The site considered here, on a DUF2520 domain-containing protein from Mycobacteriales, is a largely helical surface that mixes aliphatic side chains with polar and acidic ones. A nanobody had to cover the hydrophobic parts without burying a charge or hydroxyl that lacked a partner. Every structure and binding verdict below was predicted, and none was measured.

Target sequence: RWLPDTPVVPPPDVAAGAELLLLAVPDSELAGLVSGLAATSSVRPGTIVVHTSGANGVGILEPLTQDGCIPLAIHPAMTFTGSDEDISRLPDTCFGITAADEVGYAIGQSLVLEMGGEPFCVREEARVLYHAALAHAGNHLVTVLADALEALRAALRGSELLGQQSVDDHPGGIAERIV

Starting nanobody: QVQLVESGGGLVQAGGSLRLSCAVSGRTYGITATGWFRQAPGKEREFVATIGWILGRTLYADSVKGRFTISRDTAKNMVFLQMNSLKIEDTALYYCAVAENIPRDRLRNPESWDYWGQGTQVTVSS

The predicted pose of the binder on its target:
């Protein structure tokens, strides 16, 4: 009895000269794209296959991993420092890397560093929680800012009796500049 | 674990050209960048050019931009430095180097590089 359960790609010398395939598609399309590529044998063994989903690790790439590809999940995690100067800091973006083994992680780390990003590890089983945490933080940040802005607008409306200050109800007004 | 063998140095007249080669062998899967540095007599080792190991993005010292070109042959793990319009001040011992896990903002800093060749002499005469 012989059944290959998990083909391992042990590519110690693969990084130089290896093909790189980036799958930057919506999460809902990723599994179908992977299945289609595997069914048509469109990807050579030894190819580094990277997807950018936050919610998925390398398990979703299993059909291609079985064909000998090196799977990576590399997700750009946006920084929350949030200042207007942060546009110039886009190259300092943190990237969450999930790989199948240490060799895969070393390749992913080198790729992120070459791009100018900051790599960090996200374990396969932690991908759902990782994604939920980022969505949670993003949703609450927006809510907190909106609440603060509305409270400031309400406070500033009371100053109309002094005749020197208009109600700040438009984008770019005083309340938005404070927050 | 990583071995570097430079070749291609020599004597050349000012305005001439020379091509340096570097063969990279051993464990390569953790390499982020390769590059060339040089050291003139009595001077500190200085950055010349780098090329990223996976994406092939290049970076040059201002003093060599437009005259030198770094390139690689990924199938053979070879890195090259094509040096054109050579000047007397380009005379130096040229080193091939490899860096593992090096951040992009550290590429110009010789202290951040992990493996070095023995160097190949380039001498530019008038």
């Amino acid at each position: 009895r012989w059944l290959p359960d998990t083909p391992v790609v042990p590519p110690p010398d693969v990084a130089a000269g290896a093909e790189l395939l980036l799958l930057a598609v919506p999460d809902s399309e990723l599994a179908g794209l992977v299945s289609g590529l595997a069914a048509t044998s469109s990807v050579r063994p030894g190819t580094i296959v990277v997807h950018t989903s936050g919610a998925n690790g390398v398990g979703i790439l299993e059909p291609l991993t079985q064909d000998g590809c090196i799977p990576l999940a590399i997700h750009p995690a946006m920084t929350f420092t949030g200042s207007d100067e942060d546009i110039s800091r886009l190259p300092d973006t943190c990237f969450g890397i999930t790989a199948a083994d240490e060799v895969g992680y070393a390749i992913g780390q080198s790729l992120v560093l070459e791009m100018g990003g900051e790599p960090f590890c996200v374990r396969e089983e932690a991908r759902v929680l990782y994604h939920a945490a980022l969505a949670h933080a993003g949703n609450h940040l927006v809510t907190v800012l909106a609440d603060a802005l509305e409270a400031l607008r309400a406070a500033l409306r009371g100053s109309e009796l002094l005749g020197q200050q208009s109600v700040d109800d438009h984008p770019g007004g005083i309340a938005e500049r404070i927050v | 674990q990583v071995q570097l063998v430079e070749s291609g140095g020599g004597l050349v007249q000012a305005g001439g050209s020379l091509r340096l080669s570097c063969a990279v062998s051993g464990r390569t899967y953790g390499i982020t960048a390769t590059g060339w540095f040089r050291q003139a007599p009595g001077k500190e080792r200085e950055f010349v050019a780098t090329i990223g190991w996976i994406l092939g993005r290049t970076l040059y010292a201002d003093s060599v931009k437009g005259r030198f070109t770094i390139s690689r042959d990924t199938a053979k793990n070879m890195v090259f430095l094509q040096m054109n319009s050579l000047k007397i001040e380009d005379t130096a011992l040229y080193y091939c180097a490899v860096a593992e896990n090096i951040p992009r903002d550290r590429l110009r800093n010789p202290e951040s590089w992990d493996y070095w060749g023995q160097g190949t002499q380039v001498t530019v005469s008038s």

Residues are numbered sequentially along each chain, without an antibody scheme. All replacements were in the binder, and each mutant was compared with the parent, the best design up to that point.

## T32I + I54K

In CDR1, T32 hydrogen-bonded to target S110. In CDR2, I54 lay against target S110 and L111, with its backbone bonded to target E114. The model judged the mutant far less likely to bind and gave no reliable pose. A lost hydroxyl or a charge beside leucine could have been responsible.

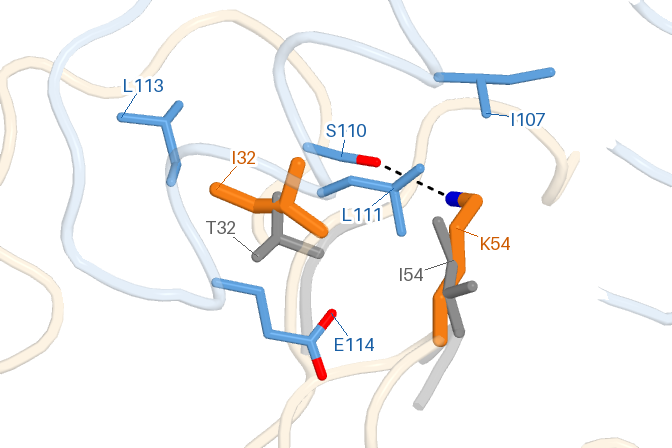
T32I + I54K near target S110, L111 and E114, with old side chains gray, new ones orange and target residues blue. In every panel, a dashed line is a polar contact in that particular model; the description keeps to bonds found in a majority of the models.

## G52N + N101L

G52 in CDR2 only grazed target E114, while N101 in CDR3 hydrogen-bonded to target Q109. Binding became much less likely, by the model, and no complex was confidently placed. Leucine could not supply that bond, and asparagine may have crowded CDR2.

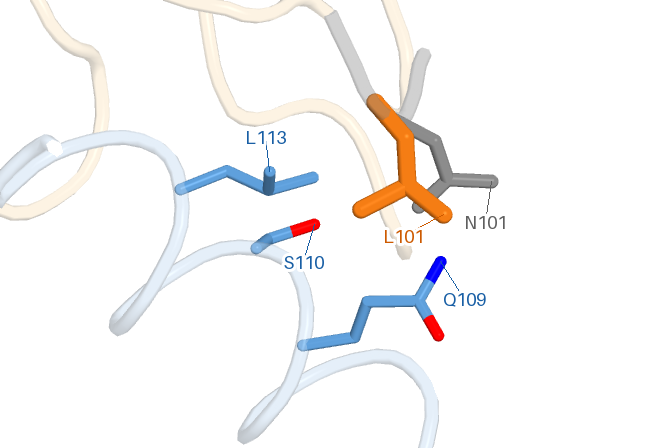
N101L, laid onto the parent's pose, near target Q109.

## G30Y + L55F

The backbone of G30 in CDR1 bonded to target S110. L55 in CDR2 rested on target L111 and E114, bonding to the latter through its backbone. This mutant was also far less likely to bind in the model, and its pose was uncertain. Either aromatic ring may have been too bulky for so close an approach.

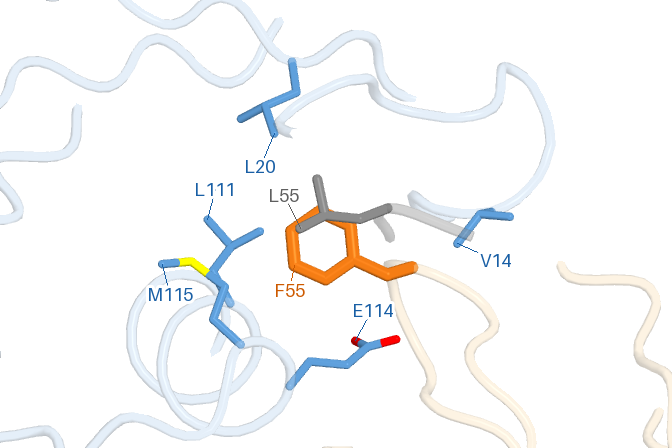
L55F beside target L20, L111, E114 and M115.

## G52E + G56E

Both CDR2 glycines lay by target E114, G52 touching it lightly and G56 bonding through its backbone. The predicted likelihood of binding fell sharply, with no dependable pose. Added carboxylates would be expected to repel the target glutamate, although lost glycine flexibility was another possibility.

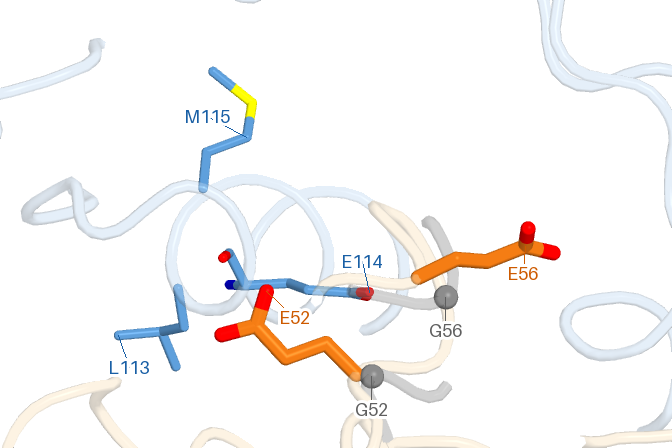
G52E + G56E, laid onto the parent's pose, around target E114.

## W113Y

W113 in the binder's CDR3 had no persistent target contact. By the model, the mutant was about as likely to bind as the parent, which was retained. The tyrosine likewise stayed off the target. Elsewhere, binder R57 gained bonds to the backbone of target E114 and M115, while T32 lost its bond to target S110 and R104 lost its contacts, changes that perhaps offset each other.

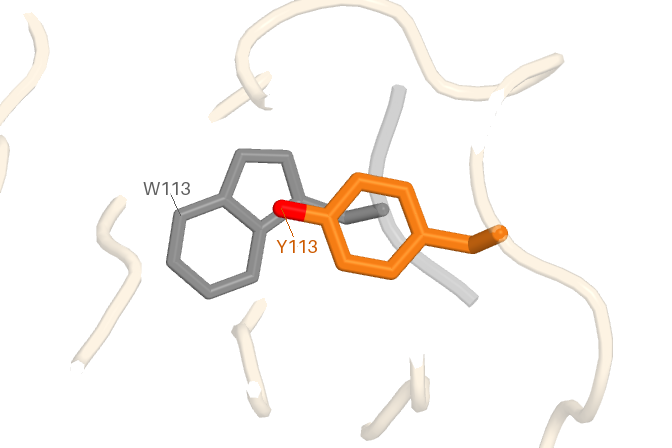
W113Y, with no target residue close enough to be drawn.

## G26A + L55I

G26 in CDR1 made no steady contact, whereas L55 covered target L111 and E114. The model rated this mutant less likely to bind and could not place it confidently. Isoleucine branches nearer the backbone than leucine and may have fitted poorly, but an effect of alanine on CDR1 could not be excluded.

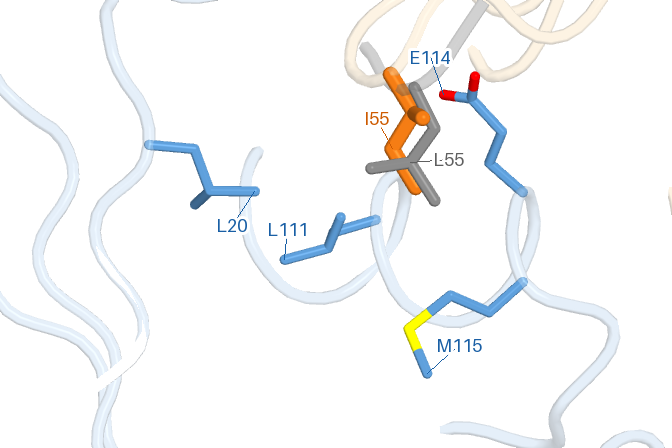
L55I beside target L111, E114 and M115.

## G26L + Y29A

G26 was off the interface, but the nearby Y29 lay against target V103 and A106. A large drop in the modelled likelihood of binding followed, and no pose was convincing. Removing the ring plausibly uncovered this hydrophobic patch, though leucine may also have distorted the loop.

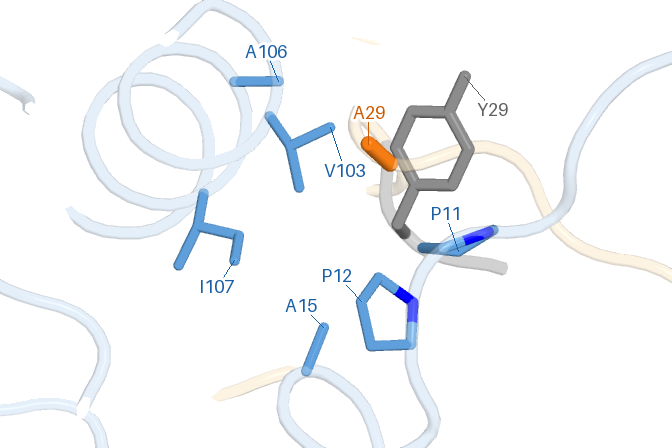
Y29A facing target V103, A106 and I107.

## I54V + L55P

These neighbors together covered target L111, and both bonded to target E114 through the backbone. The mutant was much less likely to bind, according to the model, and had no settled pose. Valine offered less surface, and proline lacks the amide hydrogen that a carboxylate accepts.

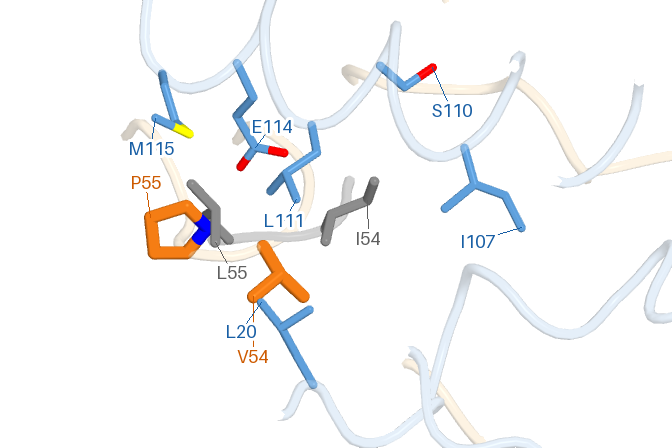
I54V + L55P, laid onto the parent's pose, near target L111 and E114.

## T28N + I31P

Within CDR1, T28 brushed target D13 and the backbone of I31 bonded to target S110. Computed binding was far less likely, with the pose unresolved. Proline's constraint on a bonded stretch of backbone was the likelier cause, but it was not tested alone.

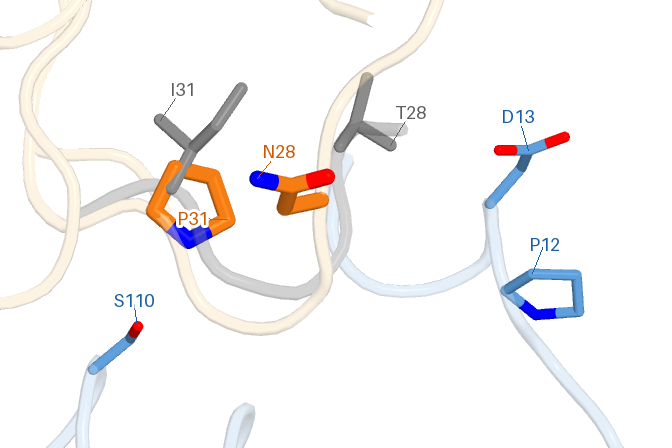
T28N + I31P, laid onto the parent's pose, near target D13 and S110.

## L55R + G56D

L55 and G56 both made backbone bonds to target E114, and the leucine also met target L111. The model found the mutant far less likely to bind and offered no trustworthy complex. Arginine probably suited the hydrophobic contact poorly, and aspartate brought a like charge toward the glutamate.

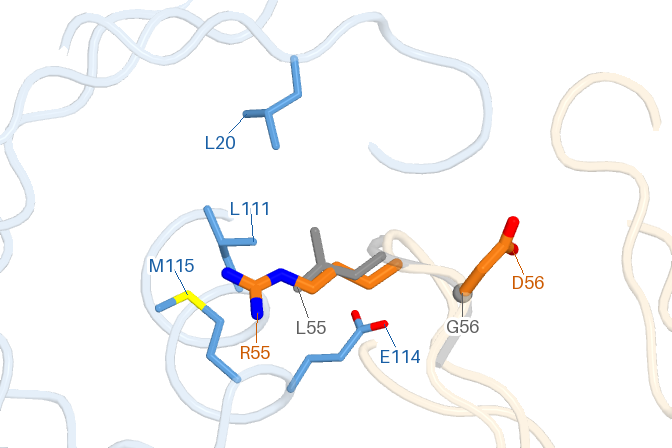
L55R + G56D, laid onto the parent's pose, near target L111 and E114.

## P103R + R104W

In CDR3, P103 made only slight contact with target L113, while R104 bonded to the backbone of target E114 and lay against target G116. By the model, this mutant was more likely to bind, and it became the parent.

R103 formed salt bridges with target D92 and E118, and W104 settled against target E114. Binder R57 gained packing and a hydrogen bond at that glutamate, while T32 lost its bond to target S110. Moving the positive charge within reach of two acids probably helped, although its effect could not be separated from the tryptophan's.

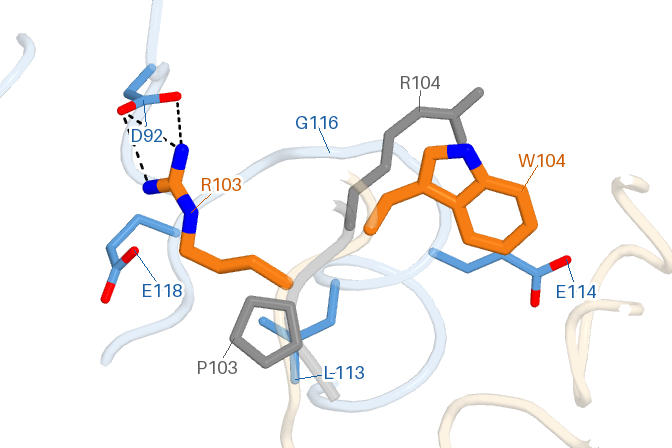
P103R + R104W among target D92, E114 and E118.

## T28I + L55M

T28 now skimmed target P12, and L55 still rested on target L111 and E114. Binding was less likely than for the parent, in the model's estimate. M55 kept the leucine's contacts and added target M115, while I28 made no lasting contact. However, binder Y29 lost target A106, and R103 lost its salt bridge to target E118. These distant losses may have outweighed the gain, but could not be assigned to either replacement.

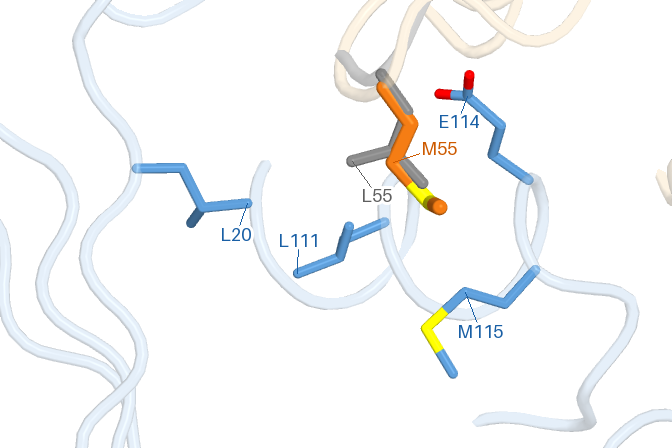
L55M beside target L111, E114 and M115.

## I54Y + W113Y

I54 lay on target S110 and L111 with a backbone bond to target E114, and binder W113 remained off the interface. The model considered the mutant more likely to bind, and both replacements were carried forward.

Y54 preserved the old contacts and extended to target I48 and I107. Binder L55 and R57 also reached target M115. Since Y113 made no steady contact and had been neutral alone in an earlier parent, the gain probably came from the ring at 54 covering more hydrophobic surface.

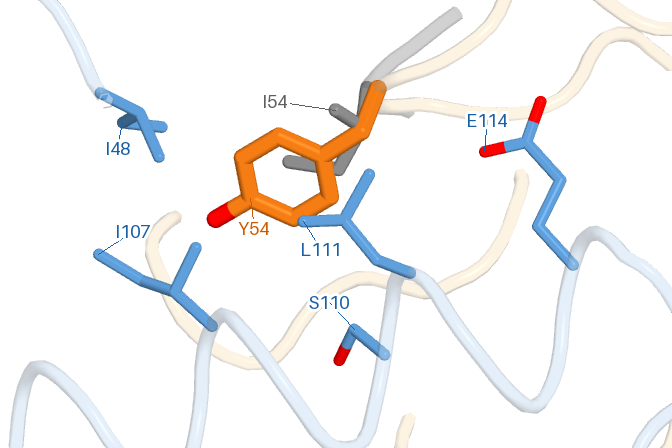
I54Y against target I48, I107, S110 and L111.

## G52P

G52 still had only marginal contact with target E114. This single replacement left the nanobody far less likely to bind, by the model, with no credible pose. So light a contact did not explain the loss. As every mutant altered here had fared badly, CDR2 may have needed glycine's small size or backbone freedom.

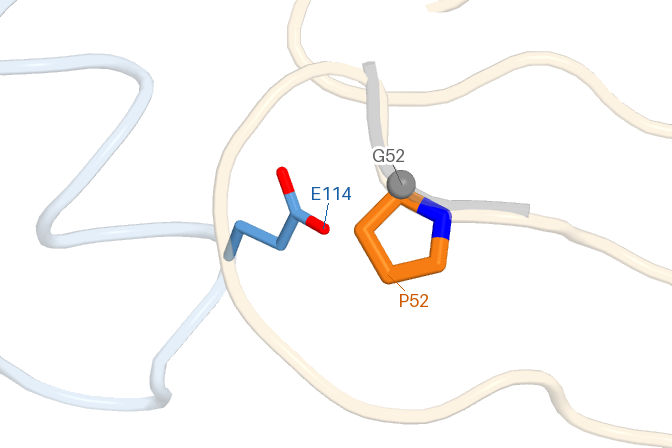
G52P, laid onto the parent's pose, beside target E114.

## T32V

No longer bonded to target S110, T32 lay against target L113 and E114. The modelled likelihood of binding rose, and the mutant became the parent.

V32 touched all three residues, while binder R103 gained packing on target L113 and a bond to the backbone of target G116. Exchanging a hydroxyl for a methyl, with little change of shape, presumably suited a position that now served for packing. The larger isoleucine had been tried only alongside I54K, when the hydrogen bond was still present.

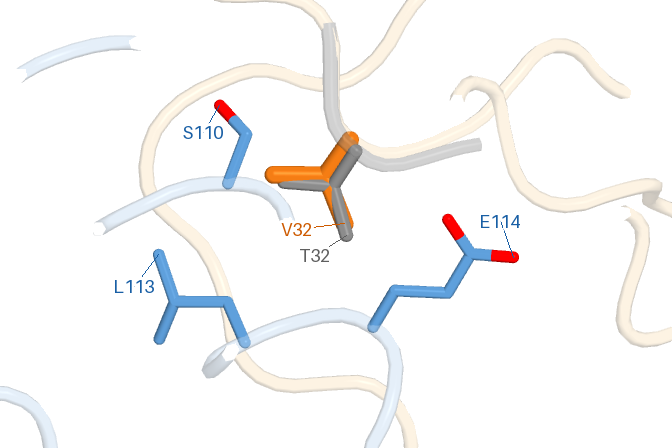
T32V against target S110, L113 and E114.

## T28V + I31G

T28 had no steady contact in this parent, and I31 bonded to target S110 through its backbone. The model scored the mutant as less likely to bind. G31 kept that bond, V28 grazed target P12, and binder T74 met target G17. However, Y29 slipped from target A106 and I107, and R103 lost its bond to target G116. Glycine may have loosened CDR1, though valine could have contributed.

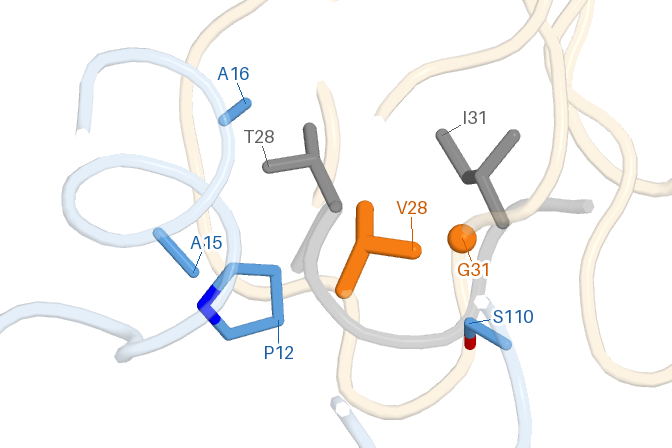
T28V + I31G near target P12 and S110.

## V32A

V32 sat against target S110, L113 and E114. Shortening it made binding less likely, by the model. A32 hardly reached target S110 and E114, and left target L113. Binder Y29, R57 and R103 also lost contacts with target I107, M115 and L113, respectively. Valine's branches apparently filled a space and steadied the surrounding loops.

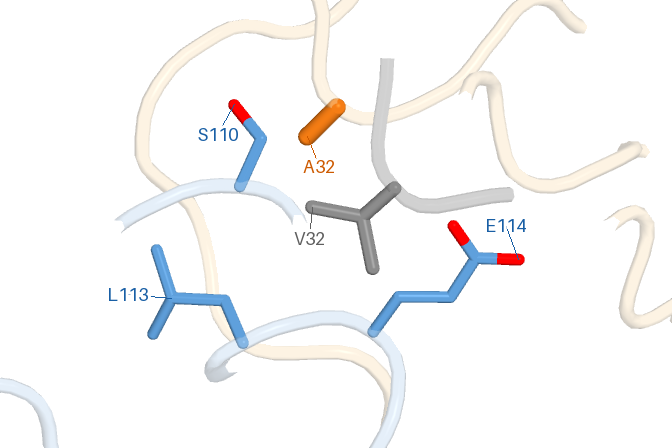
V32A facing target S110, L113 and E114.

## What the site favored

The best design carried T32V + I54Y + P103R + R104W + W113Y. It had a confidently predicted interface and, by the model, was far more likely to bind than the starting nanobody.

Final nanobody: QVQLVESGGGLVQAGGSLRLSCAVSGRTYGIVATGWFRQAPGKEREFVATIGWYLGRTLYADSVKGRFTISRDTAKNMVFLQMNSLKIEDTALYYCAVAENIRWDRLRNPESYDYWGQGTQVTVSS

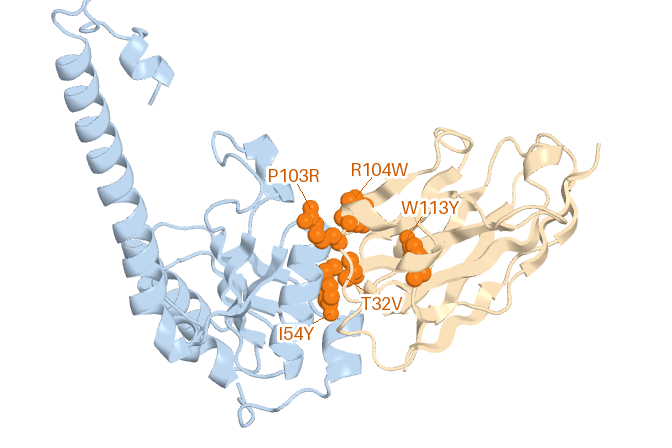
The whole final complex, with the target pale blue, the binder pale orange and side chains that differ from the start as orange spheres.

The predictions favored a binder that surrounded target E114 with backbone hydrogen bonds from positions 53 to 57, and engaged target S110 through the backbone of 30 and 31. Hydrophobic cover came from tyrosine at 29 on target V103, A106 and I107, tyrosine at 54 reaching target I48 and I107, and leucine at 55 on target L111 and M115. Position 32 preferred valine to threonine or alanine. In CDR3, the favored arrangement had asparagine at 101 for target Q109, arginine at 103 for target D92 and E118, and tryptophan at 104 against target E114.

The predictions argued against proline at 52 and, less firmly because the evidence came from paired replacements, against proline at 31 or 55, acids near target E114, charges at 54 or 55, and loss of Y29, L55 or the glycines at 30, 52 and 56.